The starting design was a 63-residue minibinder with two helices lying against pyridoxamine 5'-phosphate oxidase from Mycobacteriaceae. Every structure and binding outcome here came from computer prediction, with nothing measured at the bench.

Target sequence: MTSLYPQPAVAMTTDECWARLSSMSLGRLVTVAGGEPEIVPVNFAVQRRTVIIRTGPGTKLRDVQTNPRVLFEVDDHTFETGWSVVVRGEASVLTDADEIAGAERAQVLPWIASPKDTFIRIDPTAIHGRVFSFLSQQNISYESR

Starting binder: STKRQIEHTQRGIVLVENEQDDFYNSSDDKETKFMLKALKKYRLKKLEKKLKKLEKKYKKEQQ

In silico complex, binder last:
């Protein structure tokens, strides 16, 4: 039987989830503070199995302080495979100088770092990941014929 | 090439669409499910918008 979709997803181990996140620098933060979800792209780094987000001043800080229960997601794919990792956790604003210094050292992106930036740490309560293999090349070719 | 970017984007859409079963079968609380549904909608919307832009670009290249 020819499938139109990839093979069933394979669950990632916790170790693989964190390894995949560590290879990326852009993800999506989901917050709910006023009854409506807000999704924004954020730069991040992994530090000791937490997610460290650098952000400027604004409503994201207020939303996190209003409701610290957040979701964070990263995905990527090639022509052959794809994956997605979701982190559920508690967000907090870093205020301790040693933690801030550690967060600054963890950032992998060398572009302009503002001294006014704020760091948010997500302490995970759950992490889940899935990997797909794209075996539907035949359907794509058949469909585009 | 633009054609390969279209194909890559279509695979991204398939990825997001196939994630739904894991989230629906989860014993997550209502807030988590609410956030997951919003996130899926957001990701699909972004990919569909990108696909439309690429398709327009491809058509212009085929004059």
């Amino acid at each position: 039987m020819t499938s139109l979709y990839p093979q069933p997803a394979v669950a990632m181990t916790t170790d693989e989830c964190w390894a995949r996140l560590s290879s990326m620098s852009l993800g999506r933060l989901v917050t709910v503070a006023g009854g409506e979800p807000e999704i924004v792209p954020v730069n991040f780094a992994v530090q000791r199995r937490t997610v460290i987000i650098r952000t400027g001043p604004g409503t994201k800080l207020r939303d996190v302080q209003t409701n610290p229960r957040v979701l964070f997601e990263v995905d990527d794919h090639t022509f052959e495979t794809g994956w997605s990792v979701v982190v559920r956790g508690e967000a907090s604003v870093l205020t301790d100088a040693d933690e801030i210094a550690g967060a600054e050292r963890a950032q992998v992106l060398p572009w302009i770092a503002s001294p006014k930036d704020t760091f948010i740490r997500i302490d995970p309560t759950a992490i889940h990941g899935r990997v797909f293999s794209f075996l539907s090349q035949q359907n794509i070719s058949y469909e585009s014929r | 090439s633009t054609k390969r970017q279209i194909e890559h984007t279509q695979r991204g859409i398939v990825l997001v669409e196939n994630e739904q079963d894991d989230f629906y079968n989860s014993s997550d609380d209502k807030e988590t499910k609410f956030m997951l549904k919003a996130l899926k909608k957001y990701r699909l919307k972004k990919l569909e918008k990108k696909l439309k832009k690429l398709e327009k670009k491809y058509k212009k290249e085929q004059q």

Helix 1 ran from the target's H77 and F79 past its F132 and F134 to R130. Helix 2 covered a strand surface that included target V30, V32, L71 and V86, with charged residues around the edges. Each round was built on the reference, meaning the best design up to that point, and compared with it.

Round 1 was H8→R/R11→K/Y42→V. Binder H8 had hydrogen-bonded to target H77 through both side chain and backbone, R11 to the backbone of target F79, and Y42 had rested against target R28 and I39. For binding, the combination was predicted to be very harmful. R8 gained a salt bridge to target D76, but the bond to the H77 side chain went, as did binder G12's bond to H77. K11 lost the F79 backbone bond, and V42 no longer reached R28. The thinner hydrogen-bond network may have mattered, though no single substitution could be blamed.

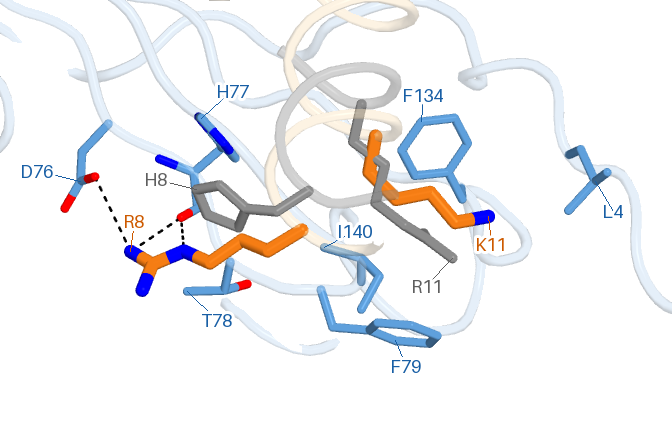
R11→K and H8→R near target D76, H77, F79 and F134, with old side chains in gray, new ones in orange and target residues in blue. The close-ups each come from a single predicted structure, whose polar contacts are dashed; only those that persist from model to model count as bonds in the text.

Round 2 tried H8→Y alone, replacing the histidine that lay against target H77 and F79. Predicted affinity fell below that of the reference. Y8 kept the backbone-mediated bonds and added contact with target T78, but lost the bond to the H77 side chain. Farther along, binder V14 left target P6 and binder E19 left target F132, so the cost may not have been purely local.

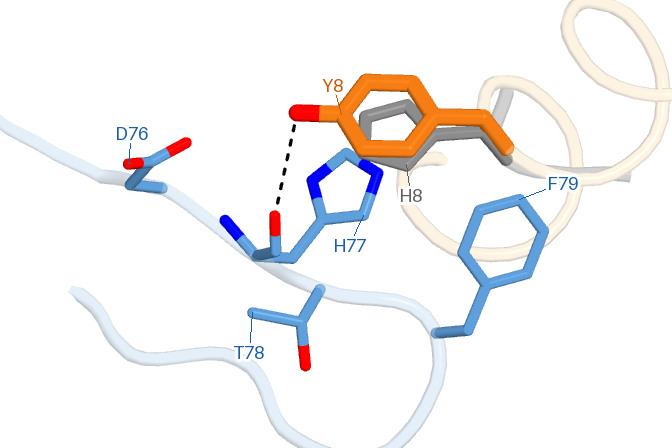
H8→Y beside target D76, H77, T78 and F79.

Round 3 was E19→S. The glutamate had hydrogen-bonded to target S84 and touched F132, while sitting close to the like charge of target E73. The predicted affinity improved, and this became the reference. S19 only grazed target S84, R130 and F132. Binder L15 picked up target D75, while binder R43 lost its salt bridge to E73. Relief of repulsion between the two glutamates plausibly outweighed the lost bonds.

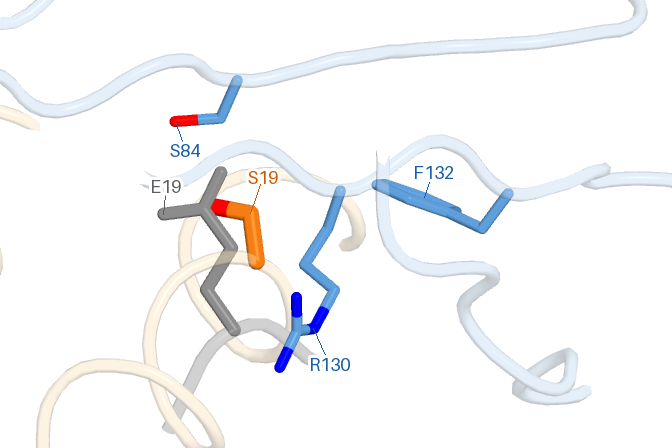
E19→S with target S84, R130 and F132.

Round 4 returned to H8→Y, now with S19 in place and the histidine still bonded to target H77. This variant was predicted to bind about as well as the reference, which stayed unchanged. Y8 made the same contacts as in round 2, but nothing was lost elsewhere. That suggested the bond to the H77 side chain was dispensable and the earlier penalty depended on the background.

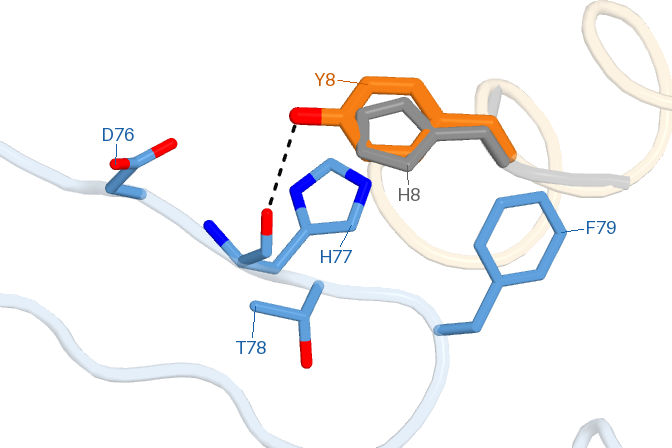
H8→Y in the S19 background, with target D76, H77, T78 and F79.

Round 5 combined R11→H/L15→F/Y42→S. Binder R11 had lain against target F79 and F134 and bonded to the F79 backbone, L15 had sat among target D75, H77, G82, W83, F132 and F134, and Y42 had touched target I39. The set was predicted to harm binding. F15 and S42 kept their predecessors' partners, whereas H11 reached target S136 but gave up F134 and the backbone bond. Position 11 was therefore a reasonable suspect, although it was not isolated.

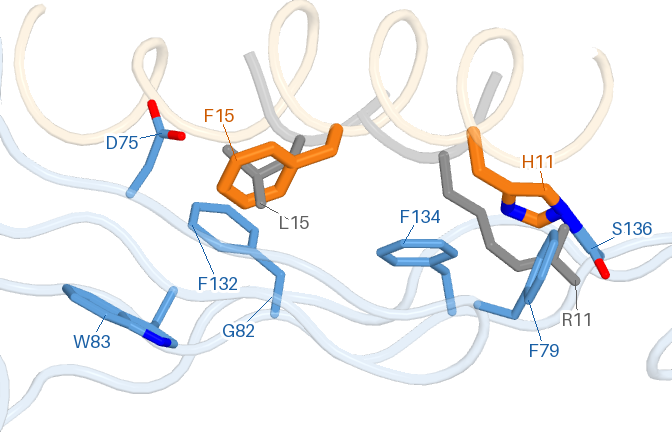
L15→F and R11→H among target F79, G82, W83, F132, F134 and S136.

Round 6 was R4→K, where the arginine had leaned on target F79. Computed affinity stayed level with the reference. K4 leaned on the same ring, so either long, basic side chain seemed able to do the job.

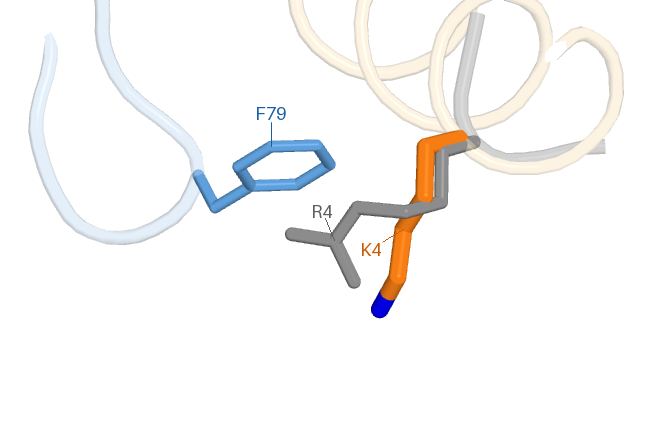
R4→K next to target F79.

Round 7 made Q10→N at a binder position with no persistent target contact. The predicted affinity was essentially unaltered. N10 found no partner either, and although binder V14 regained target P6, that brought no evident benefit.

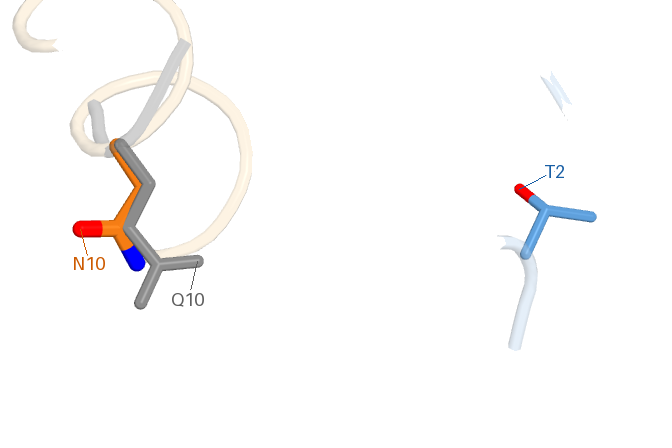
Q10→N with target T2.

Round 8 was H8→F/Q10→E/F23→Y. Binder H8 had been bonded to target H77, Q10 had been free, and F23 had lain on target V86 and H128. The variant was expected to bind about equally well. F8 kept its own backbone bond to H77 and touched target T78 and F79, E10 stayed free, and Y23 traded V86 for target R130. As in round 4, another aromatic ring seemed acceptable at position 8.

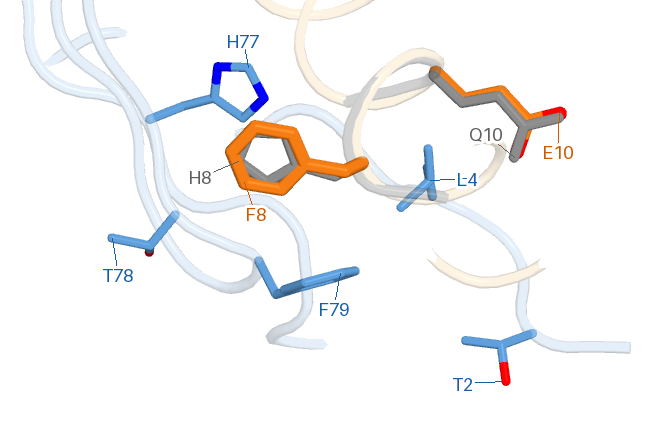
H8→F and Q10→E with target T2, L4, H77, T78 and F79.

Round 9 tested L15→T alone, at the leucine nestled between target H77, G82, W83 and the nearby phenylalanines. The model predicted that this hurt binding. T15 still touched G82, W83 and F132, but no longer target D75, H77 or F134. A shorter, more polar side chain probably left this largely aromatic pocket underfilled.

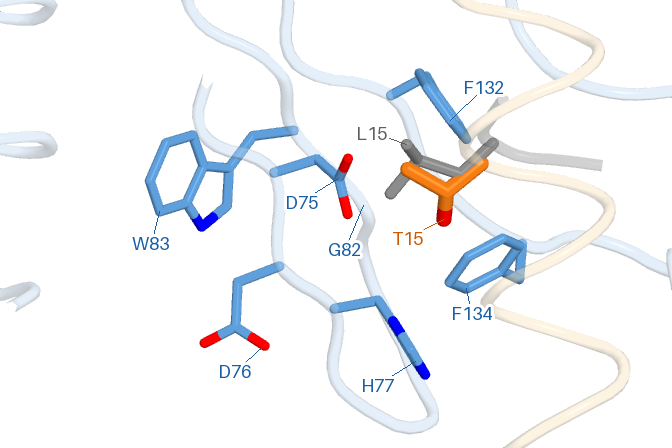
L15→T among target D75, H77, G82, W83, F132 and F134.

Round 10 was Q10→I/L15→S/F23→Y, changing the free glutamine, the pocket leucine and the ring on target V86 and H128. Predicted affinity dropped far below that of the reference. S15 retained only target F132 and F134, Y23 touched only target R130, and I10 had no lasting contact. Given round 9, emptying the pocket was the likeliest cause, though the other substitutions may have contributed.

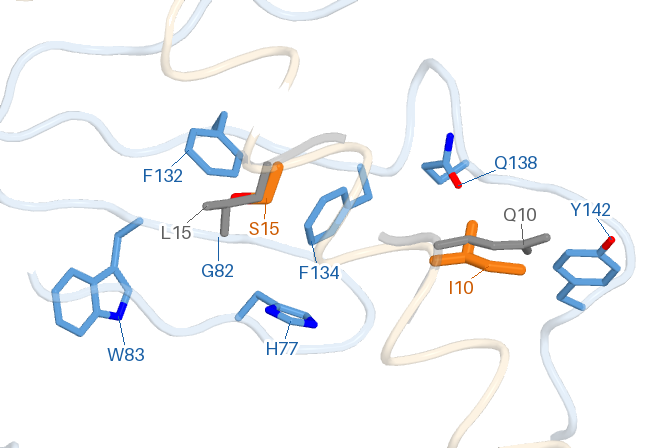
L15→S and Q10→I with target H77, G82, W83, F132, F134 and Y142.

Round 11 brought F23→L/M35→F/L39→E. Binder F23 had covered target V86 and H128, M35 had spread over target V30, T31, V32, V70 and L71, and L39 had touched target R28, V30 and E73. Predicted affinity was severely compromised. L23 lost V86, and F35 exchanged T31 for target R69. E39 formed a salt bridge with R28 but also sat near the acidic E73 and D75 of the target. That echoed the repulsion inferred in round 3, although the two hydrophobic swaps could also have been costly.

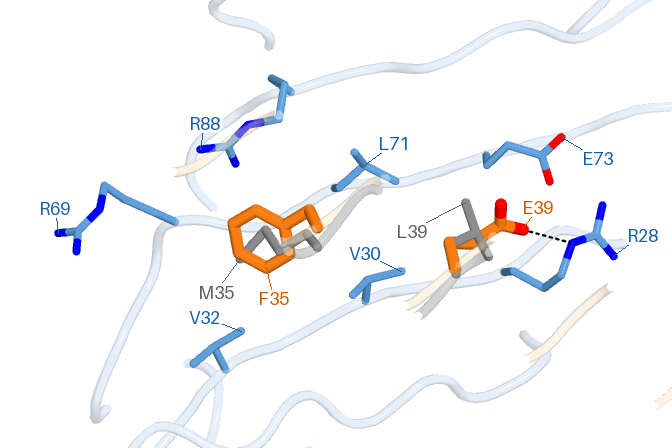
M35→F and L39→E with target R28, V30, V32, R69, L71 and E73.

Round 12 was S26→Y, at the end of binder helix 1, where the serine had no regular partner. The variant was predicted to bind much like the reference. Even the large tyrosine made no lasting target contact, which probably explained the indifference.

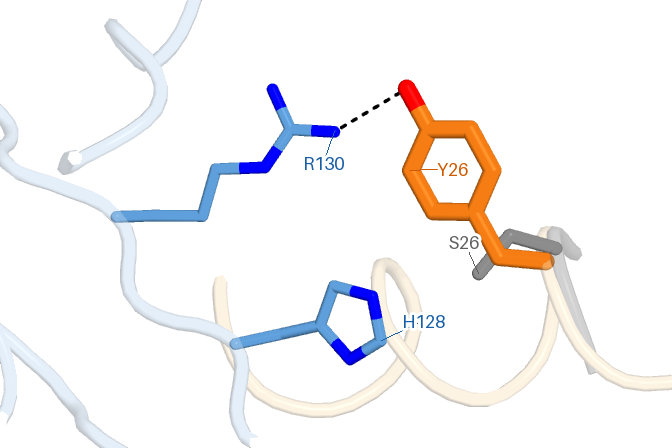
S26→Y with target H128 and R130.

Round 13 combined G12→Y/L15→S/M35→L. Binder G12 had made a backbone hydrogen bond to target H77, L15 had filled the adjoining pocket, and M35 had covered the patch around target V30 and L71. The modelled effect on binding was harmful, and the binder shifted on the target. Y12 lay against target H77 and F134, S15 hardly made contact, and L35 lost target T31 and V70. Backbone-mediated bonds from binder H8 to H77 and from R11 to target F79 disappeared. Adding bulk at 12 while removing it at 15 may have unseated the helix.

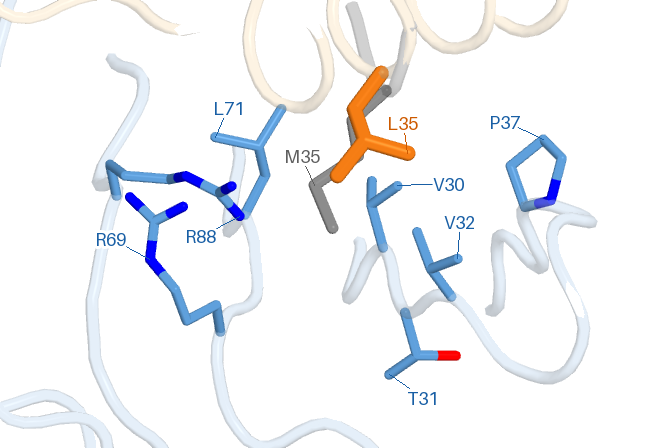
M35→L with target V30, T31, V32, P37 and L71.

Round 14 was L15→V/S27→D/L39→M. Besides the pocket leucine, this replaced a loop serine with no steady partner and the leucine against target R28, V30 and E73. Computed affinity came out below the reference. V15 lost target D75 and W83, M39 lost R28, and D27 remained free. Binder H8 also lost its bond to the backbone of target H77. Valine is hydrophobic, so the result hinted that reach mattered at 15 as well as polarity, with M39 a possible contributor.

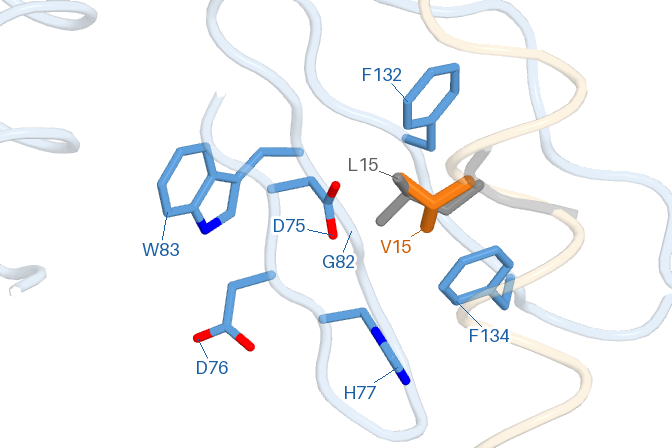
L15→V among target D75, H77, G82, W83, F132 and F134.

Round 15 was E17→K/N18→H/F23→Y. Binder E17 had no stable contact, N18 had only brushed target P6, and F23 had rested on target V86 and H128. Predicted affinity improved, and all three substitutions entered the reference. H18 settled against P6, Y23 kept both partners, and K17 stayed free. Binder Q20 also gained a hydrogen bond to target S84. The P6 contact and the new bond could both have helped, but no substitution could take sole credit, and Y23 had already appeared in a neutral set and a much poorer one.

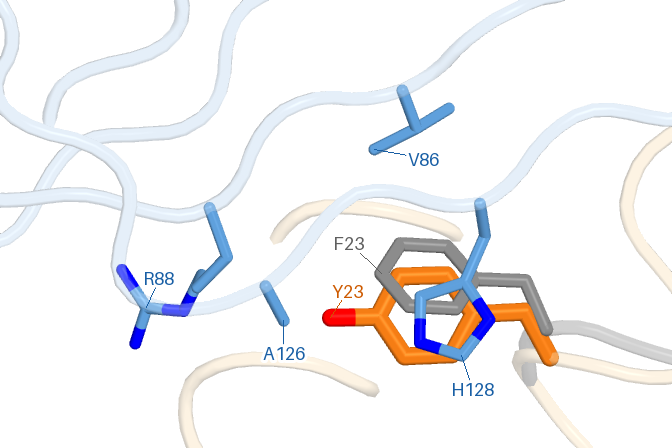
F23→Y with target V86, R88, A126 and H128.

Round 16 tried E7→Q/T32→K/F34→Q. Binder E7 had hydrogen-bonded to target S144 and T32 to target R88, while F34 had lain on target V32 and P37. For predicted binding, the set was inconsequential, and it was not kept. Q7 touched target F79 instead, K32 lay against R88 without the bond, and Q34 kept only P37. Binder L39 gained contact with target I39. The lost interactions were apparently either minor or offset by the new ones.

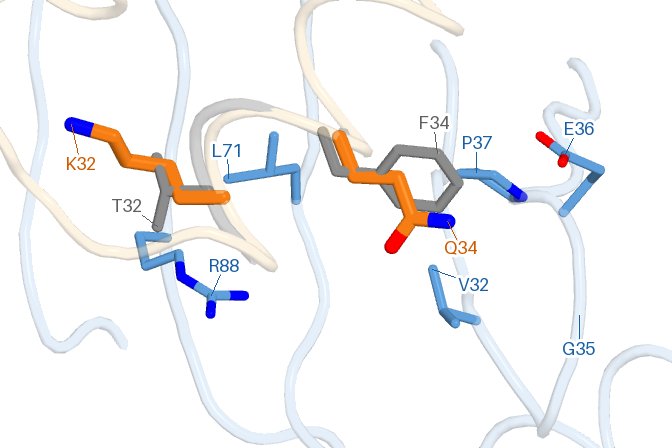
F34→Q and T32→K with target V32, G35, P37, L71 and R88.

Round 17 was Q10→L/R11→W/E31→Y. Binder Q10 had just skimmed target L4, R11 had touched target L4, F79, F134 and I140 while bonding to the F79 backbone, and E31 had bonded to target N67 and formed salt bridges with R69 and R88. Expected affinity ended below the reference. L10 reached target M1, but W11 lost L4, I140 and the backbone bond. Y31 kept the N67 bond and added one to the R69 backbone, at the price of the salt bridges. Binder Q20 also lost its bond to target S84. Any of these polar losses might have outweighed the new packing.

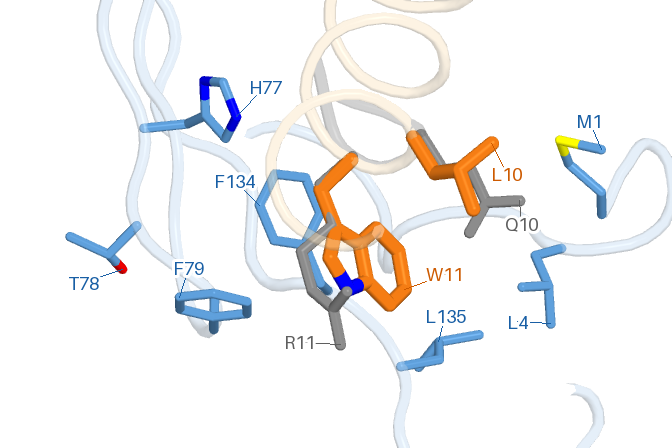
R11→W and Q10→L with target M1, L4, H77, F79 and F134.

The best design overall was the round 15 reference, carrying E17→K/N18→H/E19→S/F23→Y. It was predicted to bind better than the start, with a confidently modelled interface.

Final binder: STKRQIEHTQRGIVLVKHSQDDYYNSSDDKETKFMLKALKKYRLKKLEKKLKKLEKKYKKEQQ

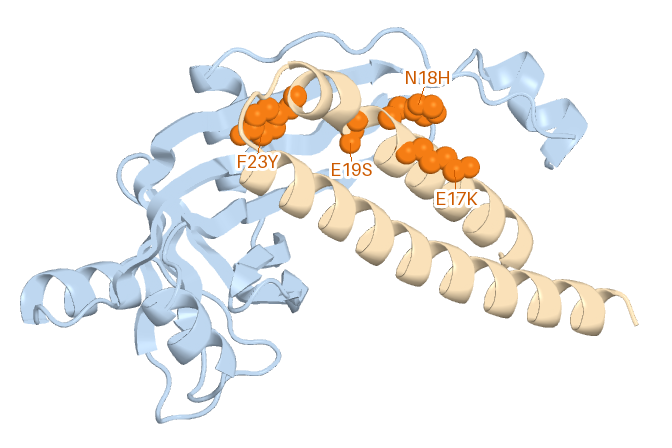
The whole final complex, with the target in pale blue, the binder in pale orange and side chains that differ from the start as orange spheres.

On this target, the predictions favored leucine at binder position 15, filling the pocket by target H77, G82, W83 and F132. Every design with a smaller residue there fared worse, and phenylalanine appeared only in a set that also fared worse. They favored keeping R11, since each replacement lost the bond to the target F79 backbone and belonged to a poorer design, though none was tested alone. Position 8 accepted histidine or, with S19 present, another aromatic ring against target H77, and G12 alongside it was best left small.

Near target E73 and D75, the predictions argued against acidic side chains: serine beat glutamate at binder position 19, and E39 came with a large loss. On helix 2, the favored design kept hydrophobic M35 and L39 over the target's V30 and L71 patch, with acidic D29 and E31 facing the basic region around target R69 and R88, though the evidence there came only from combined substitutions or retained contacts. H18 against target P6 and Y23 over V86 and H128 were favored as a package with K17. Binder positions 4, 10 and 26 tolerated the single substitutions tried, but offered no predicted gain.